Biochemist: The site mixes acidic, basic and hydrophobic side chains, so an antibody must satisfy opposite charges while covering nonpolar surface. The target is the bacterial YcgL domain-containing protein IMCC3088_283, or possibly one domain of it.

Target: MLTQIYASDRKPGYYLYVPKDANLQDLPEALIKPLGALRKSLLLMITPAQKLANADPVKVLESLTERGFYLQLPPKDDPLEALYS

Starting Fv: VH: DVQLQESGPSLVKPSQTLSLTCSVTGDSITSRSWSWIRKFPGNRLEYMGYVLFTGTTNYNPSLKSRISITRDTSKNQYYLDLNSVTTEDTATYYCANLRYGYWGQGTLVTVSA VL: DIVLTQSPATLSVTPGNSVSLSCRASQSVLGYVHWYQQKSHESPRLLIKAFGQRASGIPSRFSGSGSGTDFTLSINSVETEDFGMYFCQQDESNPYTFGGGTKLEIK

Modelled complex:
């Protein structure tokens, strides 16, 4: 699945995955509002075999297909995550 | 209207393989992911695994050595095989798509000598 | 595994009153919590999808809130058809897990 990845300026280390050309205005407010401004980071063809640093590609594909988005958490020991908790 | 229906045996002996079928109507099984969930006596729900629209599977790690989820796209069915069952596998088994809220009616499977 | 702890185990309410059901996760699941209703001898019914979205056909008296570890299902002006079991479920982390349930019953 051709996937647009966005980075959140307000929440560093958080990435929003959507199908290419998805309308971000269709996404839930509870998802988008905390992320603030989003900037395009990477356009990637995701397959079940695609290696992702902090995500299971099969889970990502399920989420993109069934709900239209996937929000990636930062790694659990990320120093920036500790500052924002 | 999407409908799911479980079928299979209601009684299975220990050490045998529990095999269930989910028949799907109103949608193609190649367009979505499809799950198996079970409810134990005492109302505890357990997620077992799913098959993705690509045919790739994802299993609960506690079941990974015993579980197999497969599908037959020509019959619009998907299947659960659970090997080496014990009495602790006695439960009501549901087929489902959790994200759209499609659930079968559930089928009670008892594992007993 | 992420443990979801639901409280209270049983909640008695008079129809017309409002209630809140709690689901607490053992670690952050962001907004990846779903809520299900299950009545006796029926299959679970999806009420609230991840990030607080009401599922199609669900009355507006049901709402979901929370993020991270603390989640709430609110039912404003409970109706007699609302009595039954309520489960939360997370799908942030494999394996996906369910809470132990809250029984909503008539007072």
């Amino acid at each position: 699945m051709l996937t647009q990845i966005y980075a959140s300026d307000r929440k560093p280390g958080y990435y929003l995955y959507v199908p290419k050309d998805a309308n971000l205005q269709d996404l839930p407010e509870a998802l988008i509002k905390p992320l603030g401004a989003l900037r395009k980071s990477l356009l990637l063809m995701i397959t079940p075999a695609q290696k992702l640093a902090n995500a299971d590609p099969v889970k990502v594909l399920e989420s993109l297909t069934e709900r239209g988005f996937y929000l990636q958490l930062p790694p659990k020991d990320d120093p920036l995550e500790a500052l924002y908790s | 209207d999407v409908q799911l229906q479980e079928s299979g045996p209601s009684l299975v002996k220990p050490s045998q393989t529990l095999s269930l079928t989910c028949s799907v109507t109103g949608d193609s099984i190649t367009s979505r992911s499809w799950s198996w969930i079970r409810k134990f006596p005492g109302n505890r729900l357990e997620y077992m695994g799913y098959v993705l629209f690509t045919g790739t599977t994802n299993y609960n790690p506690s079941l990974k050595s015993r579980i197999s989820i497969t599908r037959d796209t020509s019959k619009n069915q998907y299947y659960l095989d659970l090997n080496s069952v014990t009495t602790e596998d006695t439960a009501t088994y549901y087929c489902a798509n959790l994200r759209y809220g499609y659930w079968g009616q559930g089928t009670l499977v008892t594992v007993s000598a | 595994d992420i443990v979801l702890t639901q409280s209270p185990a049983t909640l008695s309410v008079t129809p017309g009153n409002s209630v809140s059901l709690s689901c607490r996760a053992s670690q952050s699941v962001l907004g990846y919590v779903h809520w299900y209703q299950q009545k006796s001898h029926e299959s679970p019914r999806l009420l609230i999808k991840a990030f607080g979205q009401r599922a199609s056909g669900i009355p507006s008296r049901f709402s979901g809130s929370g993020s991270g570890t603390d989640f709430t299902l609110s039912i404003n002006s409970v109706e007699t058809e609302d009595f039954g079991m309520y489960f939360c479920q997370q799908d942030e982390s494999n394996p996906y897990t369910f809470g132990g349930g809250t029984k909503l019953e008539i007072k």

Structural biologist: All structures and effects here come from computational prediction, not measurement. HC and LC mark the antibody's heavy and light chains, each numbered sequentially; residues without either label belong to the target. Each mutant is made from the best design so far and compared with it.

Biochemist: What do HC S31V and LC S93V do together?

Structural biologist: Predicted affinity is essentially unchanged, so neither is kept. HC S31 in CDR-H1 only grazes T65 and E66, and LC S93 in CDR-L3 grazes K59. The valines remain just as peripheral. LC E92 gains a salt bridge to K59, without evident benefit.

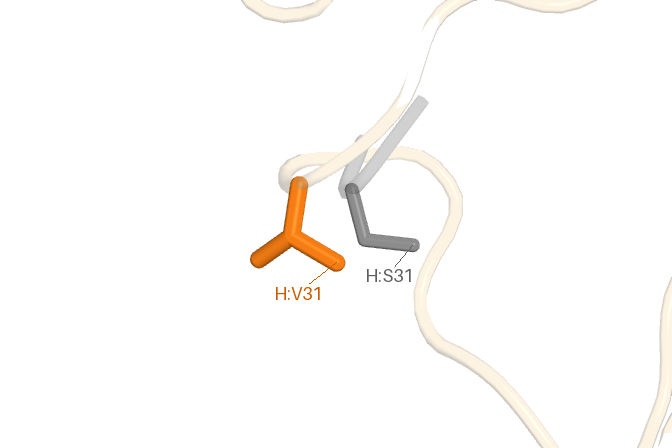
HC S31V, with no target residue near enough to draw; close-ups show old side chains in gray, new ones in orange and target residues in blue. Only one of the repeated predictions is pictured each time, with dashes for its possible hydrogen bonds; the discussion ignores those that don't recur across predictions.

Biochemist: And HC R99K, in CDR-H3?

Structural biologist: It is predicted to improve binding and is carried forward. Lysine loses arginine's hydrogen bond to the E62 backbone but keeps the E62 salt bridge and the packing against E62, E66 and R67. HC S33 gains a hydrogen bond to E66, so the smaller cation may let its neighbors settle better here.

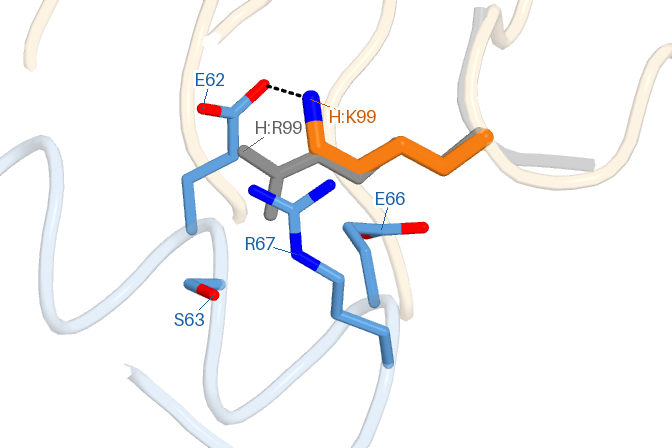
HC R99K beside target E62, S63, E66 and R67.

Biochemist: How about HC R32Y with LC Q53A?

Structural biologist: Predicted binding is weaker. In CDR-H1, tyrosine loses arginine's faint contact with E66, while the CDR-L2 alanine still meets P28 as glutamine does. HC S33 and HC N97 each lose a hydrogen bond to E66, which may outweigh new backbone bonds elsewhere.

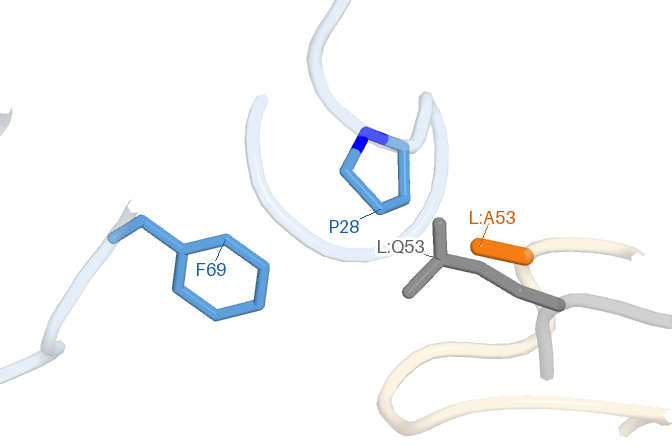
LC Q53A with target P28 and F69.

Biochemist: What happens with HC S33G and HC T56K?

Structural biologist: Predicted affinity decreases. Glycine keeps the backbone hydrogen bond to E66 but has no hydroxyl for the side-chain bond. The CDR-H2 lysine lies against P48 and V58, like threonine, putting a charge beside nonpolar groups. Either replacement could be responsible.

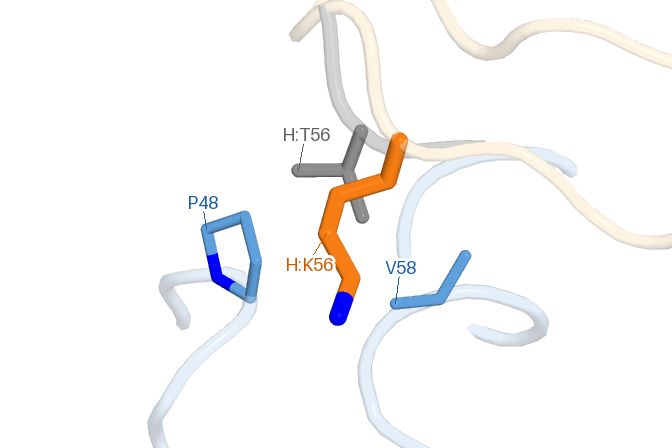
HC T56K near target P48 and V58.

Biochemist: Take HC T54W with LC D91I.

Structural biologist: That is a far poorer predicted binder, with no reliably modelled complex. Beforehand, HC T54 in CDR-H2 rests on P48, and LC D91 in CDR-L3 forms a salt bridge with R67. Tryptophan may be too bulky, and isoleucine cannot pair with a charge.

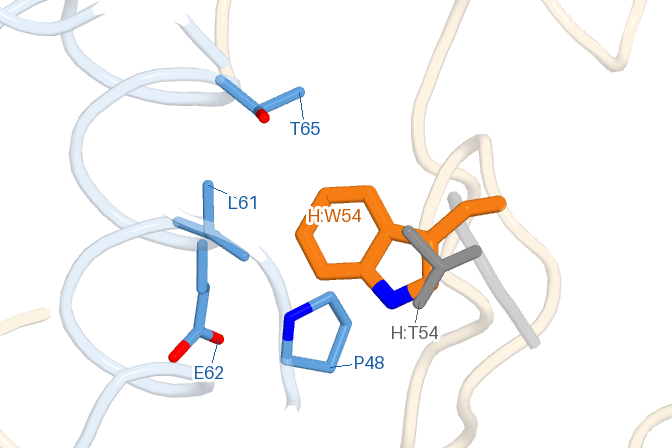
HC T54W among target P48, L61, E62 and T65.

Biochemist: What about HC R32I alone?

Structural biologist: It is predicted to impair binding here. Isoleucine only brushes T65 and E66, much as arginine brushes E66. The likely cost is indirect: HC N97 loses its hydrogen bond to E66, and HC K99 its salt bridge to E62.

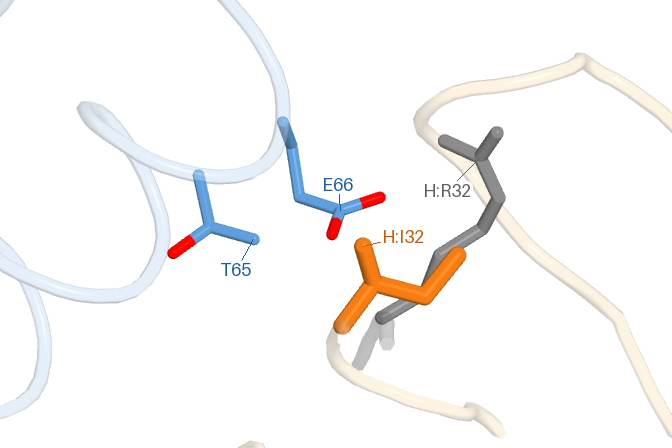
HC R32I next to target T65 and E66.

Biochemist: And LC L30I together with LC N94E?

Structural biologist: Predicted affinity increases greatly, making this the best design so far. In CDR-L3, asparagine has no steady contact, whereas glutamate forms a salt bridge with K59. HC Y50 also gains a hydrogen bond to K59, and HC S33 one to E62. The CDR-L1 isoleucine keeps leucine's contact with L73 but loses L71. The new charge pair is a plausible cause, though the replacements are not separated.

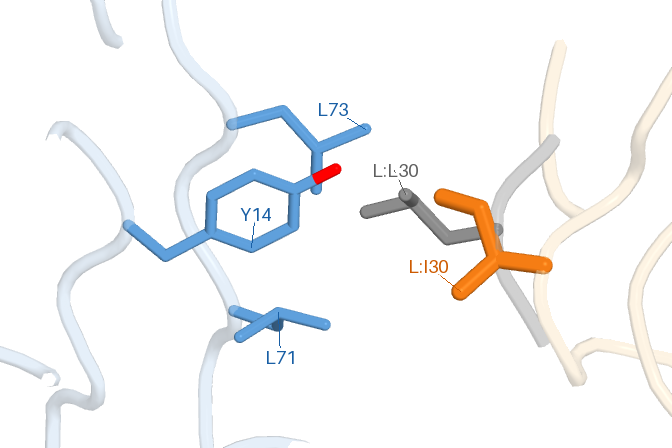
LC L30I with target Y14, L71 and L73.

Biochemist: How do LC Y32F and LC D91Y fare?

Structural biologist: They are predicted to be very damaging, and the complex cannot be placed with confidence. Both original residues engage R67, the CDR-L1 tyrosine by packing and the aspartate by charge. Removing a hydroxyl and a carboxylate may leave that arginine poorly accommodated.

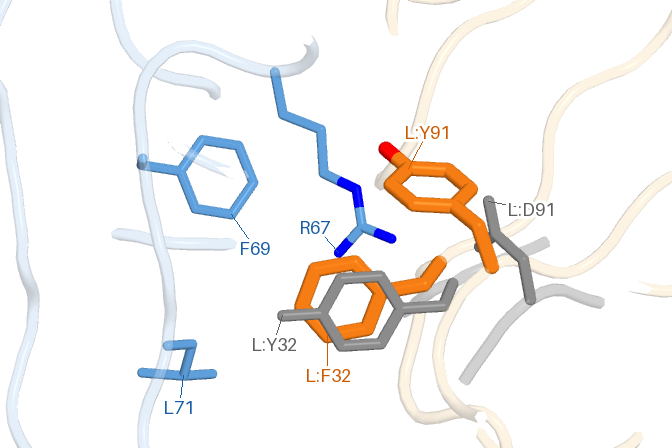
LC Y32F and LC D91Y around target R67, F69 and L71.

Biochemist: Suppose HC R32I is combined with LC E92N.

Structural biologist: This mutant is a better predicted binder, and both replacements stay. Isoleucine now sits against E66, which arginine scarcely reaches. LC position 92, in CDR-L3, has no steady contact before or after. Since HC R32I alone is unfavorable earlier, its effect may depend on the changed light chain, or LC E92N may supply the gain.

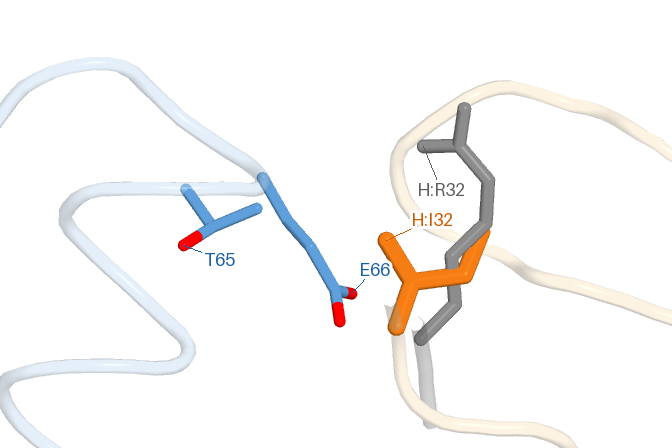
HC R32I alongside target T65 and E66.

Biochemist: What follows from HC I32N and HC F53R?

Structural biologist: Predicted binding is much weaker, with no dependable arrangement of the partners. HC I32 normally leans on E66, and HC F53 in CDR-H2 covers V58, L61 and E62. Polar replacements probably suit these packing roles badly, even with an acid nearby for arginine.

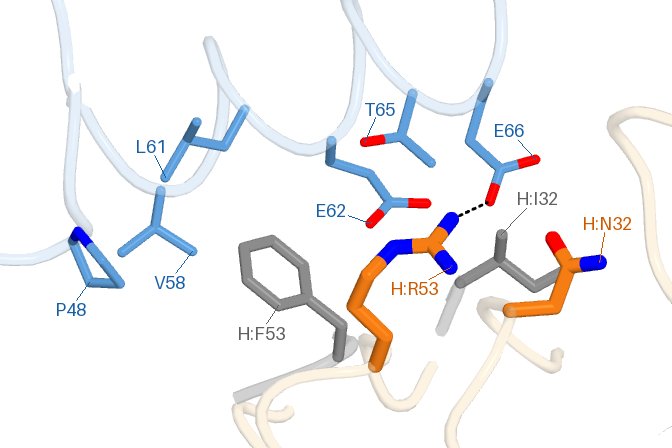
HC F53R and HC I32N with target P48, V58, L61, E62, T65 and E66.

Biochemist: And HC S31K with HC I32E?

Structural biologist: Predicted affinity decreases sharply. Lysine loses serine's marginal contact with T65, and glutamate only skims T65 and E66. An acid near E66 may be repelled, and neighboring HC S33 loses hydrogen bonds to both E62 and E66.

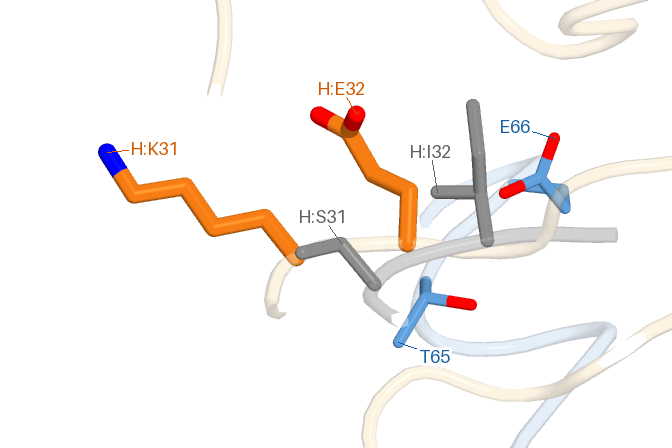
HC I32E and HC S31K near target T65 and E66.

Biochemist: What about HC K99R plus LC I30D?

Structural biologist: The pair is predicted to impair binding severely, leaving the binding mode uncertain. Beforehand, HC K99 pairs with E62 and LC I30 contacts L73. Arginine preserves the positive charge, whereas aspartate brings a charge to a hydrophobic contact, so it looks the likelier cause.

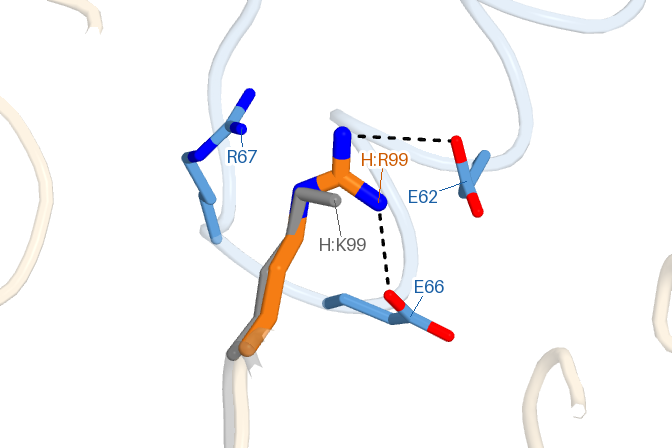
HC K99R with target E62, E66 and R67.

Biochemist: And HC K99R by itself?

Structural biologist: It is predicted to be tolerated, with no clear gain, so lysine stays. Arginine keeps the E62 salt bridge and adds one to E66, but now lies near positive K59 as well as R67, and these effects may cancel. That points to LC I30D in the preceding mutant, and suggests lysine's earlier advantage depends on context.

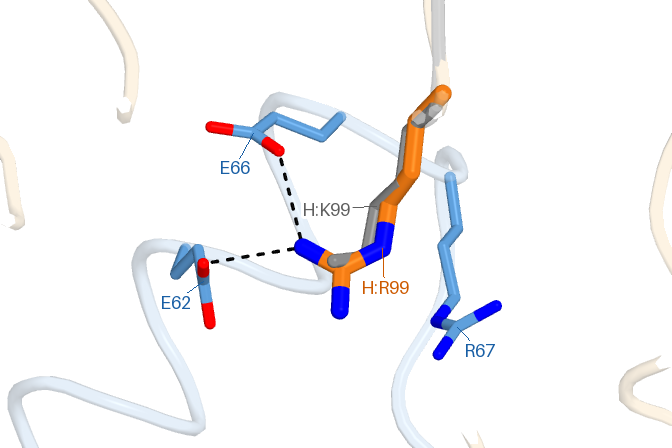
HC K99R beside target E62, E66 and R67.

Biochemist: What does HC I32G do?

Structural biologist: Predicted binding becomes far weaker. Glycine gives up the packing against E66 and hardly reaches T65. The antibody shifts, and HC S33 loses hydrogen bonds to E62 and E66. In this background, isoleucine seems to help hold CDR-H1 in place.

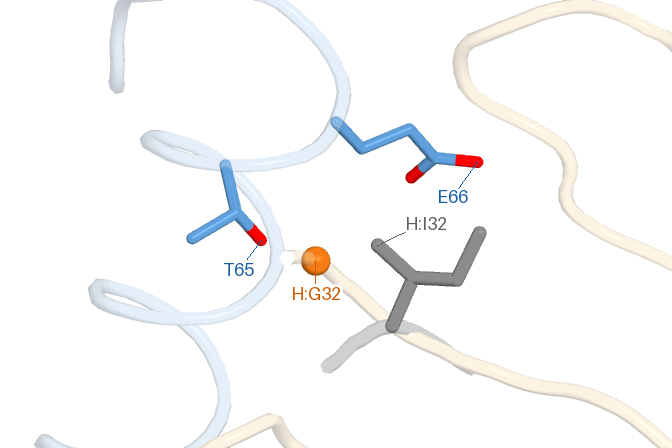
HC I32G near target T65 and E66.

Biochemist: How about LC D91S?

Structural biologist: It is predicted to be highly damaging, and no trustworthy complex emerges. Aspartate holds R67 through a salt bridge and a backbone hydrogen bond. Serine is small and polar, yet fares badly alone, as isoleucine and tyrosine do in combinations. The negative charge is probably what matters.

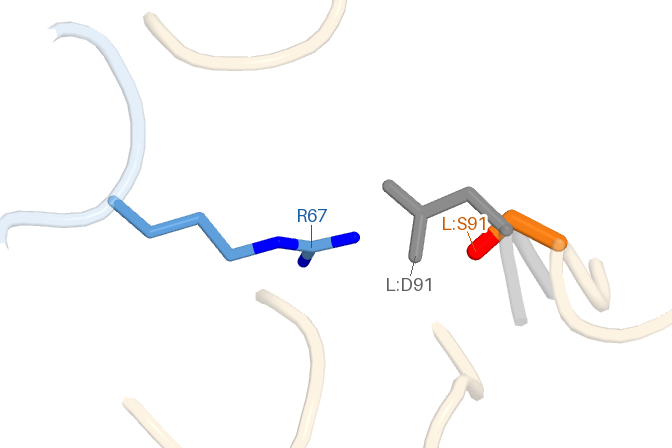
LC D91S and target R67, with the mutant laid onto the earlier design's pose.

Biochemist: Take HC K99G with LC F51I.

Structural biologist: Predicted affinity decreases steeply, and the docking is unreliable. Glycine cannot supply lysine's salt bridge to E62. LC F51 in CDR-L2 spreads across P28, A30, L31 and F69, a nonpolar patch that isoleucine may cover less well. Their separate costs are unknown.

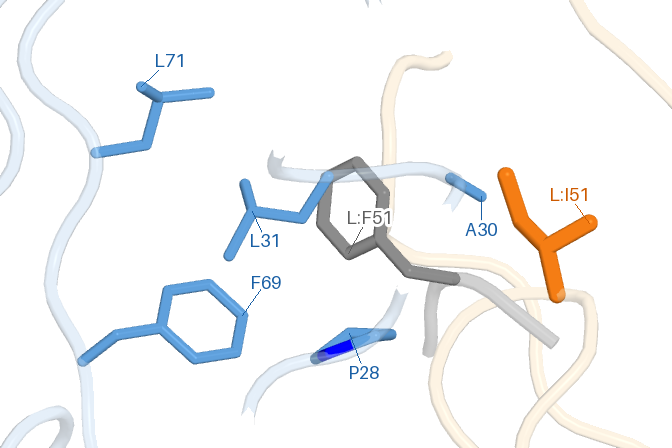
LC F51I with target P28, A30, L31, F69 and L71, the mutant laid onto the earlier design's pose.

Biochemist: And LC I30A?

Structural biologist: It is a much poorer predicted binder. Alanine still touches L73, and LC F51 gains contact with L71, so the contacts alone do not explain the drop. A methyl group may simply bury too little surface.

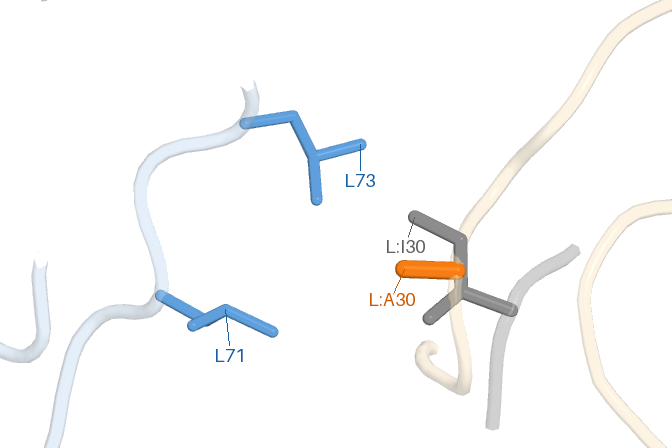
LC I30A beside target L71 and L73.

Biochemist: What about HC S33P and HC Y100I?

Structural biologist: Predicted binding is far weaker, without a convincing placement. HC S33 hydrogen-bonds to E62 and E66, and proline has neither its hydroxyl nor its backbone NH. HC Y100 in CDR-H3 lies against E66 and bonds to the T65 backbone, a reach isoleucine lacks. Both losses could contribute.

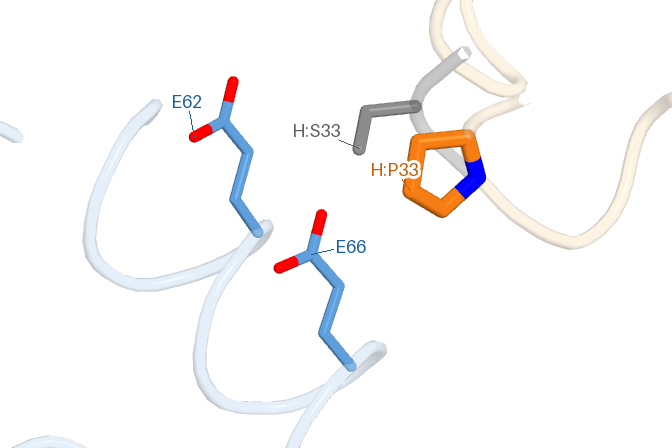
HC S33P with target E62 and E66.

Biochemist: Which design comes out best overall?

Structural biologist: The one carrying HC R32I and R99K with LC L30I, E92N and N94E. Its interface is confidently modelled, and its predicted binding is far stronger than the starting antibody's.

Sequence: VH: DVQLQESGPSLVKPSQTLSLTCSVTGDSITSISWSWIRKFPGNRLEYMGYVLFTGTTNYNPSLKSRISITRDTSKNQYYLDLNSVTTEDTATYYCANLKYGYWGQGTLVTVSA VL: DIVLTQSPATLSVTPGNSVSLSCRASQSVIGYVHWYQQKSHESPRLLIKAFGQRASGIPSRFSGSGSGTDFTLSINSVETEDFGMYFCQQDNSEPYTFGGGTKLEIK

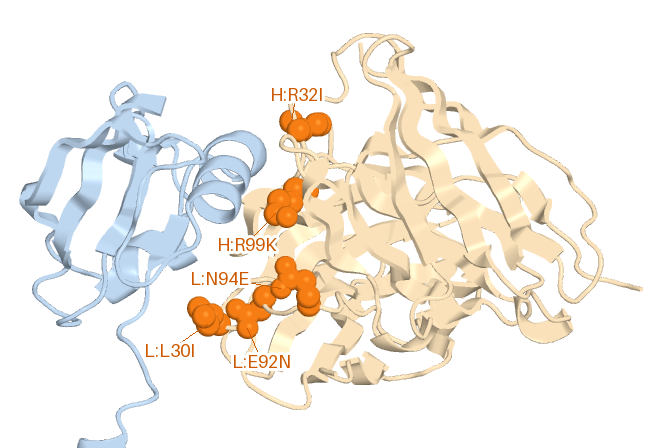
The whole final complex, with the target pale blue, the antibody pale orange and side chains that differ from the start as orange spheres.

Biochemist: So what does this target want from a binder?

Structural biologist: The predictions favor matching each helical charge locally. R67 wants aspartate at LC 91, and K59 pairs with glutamate at LC 94. E62 and E66 suit lysine or arginine at HC 99, with hydrogen bonds from HC S33 and HC N97 and packing from HC Y100 and, in the final background, HC I32.

Around those charges, they favor a sizeable aliphatic side chain at LC 30 against L73, and retaining phenylalanine at LC 51 over the P28 patch and at HC 53 over V58 and L61, although the evidence for the phenylalanines comes from paired replacements. They argue against neutralizing LC 91, shrinking LC 30 or HC 32, putting acids at either of those two positions, and disturbing the hydrogen bonds to E62 and E66.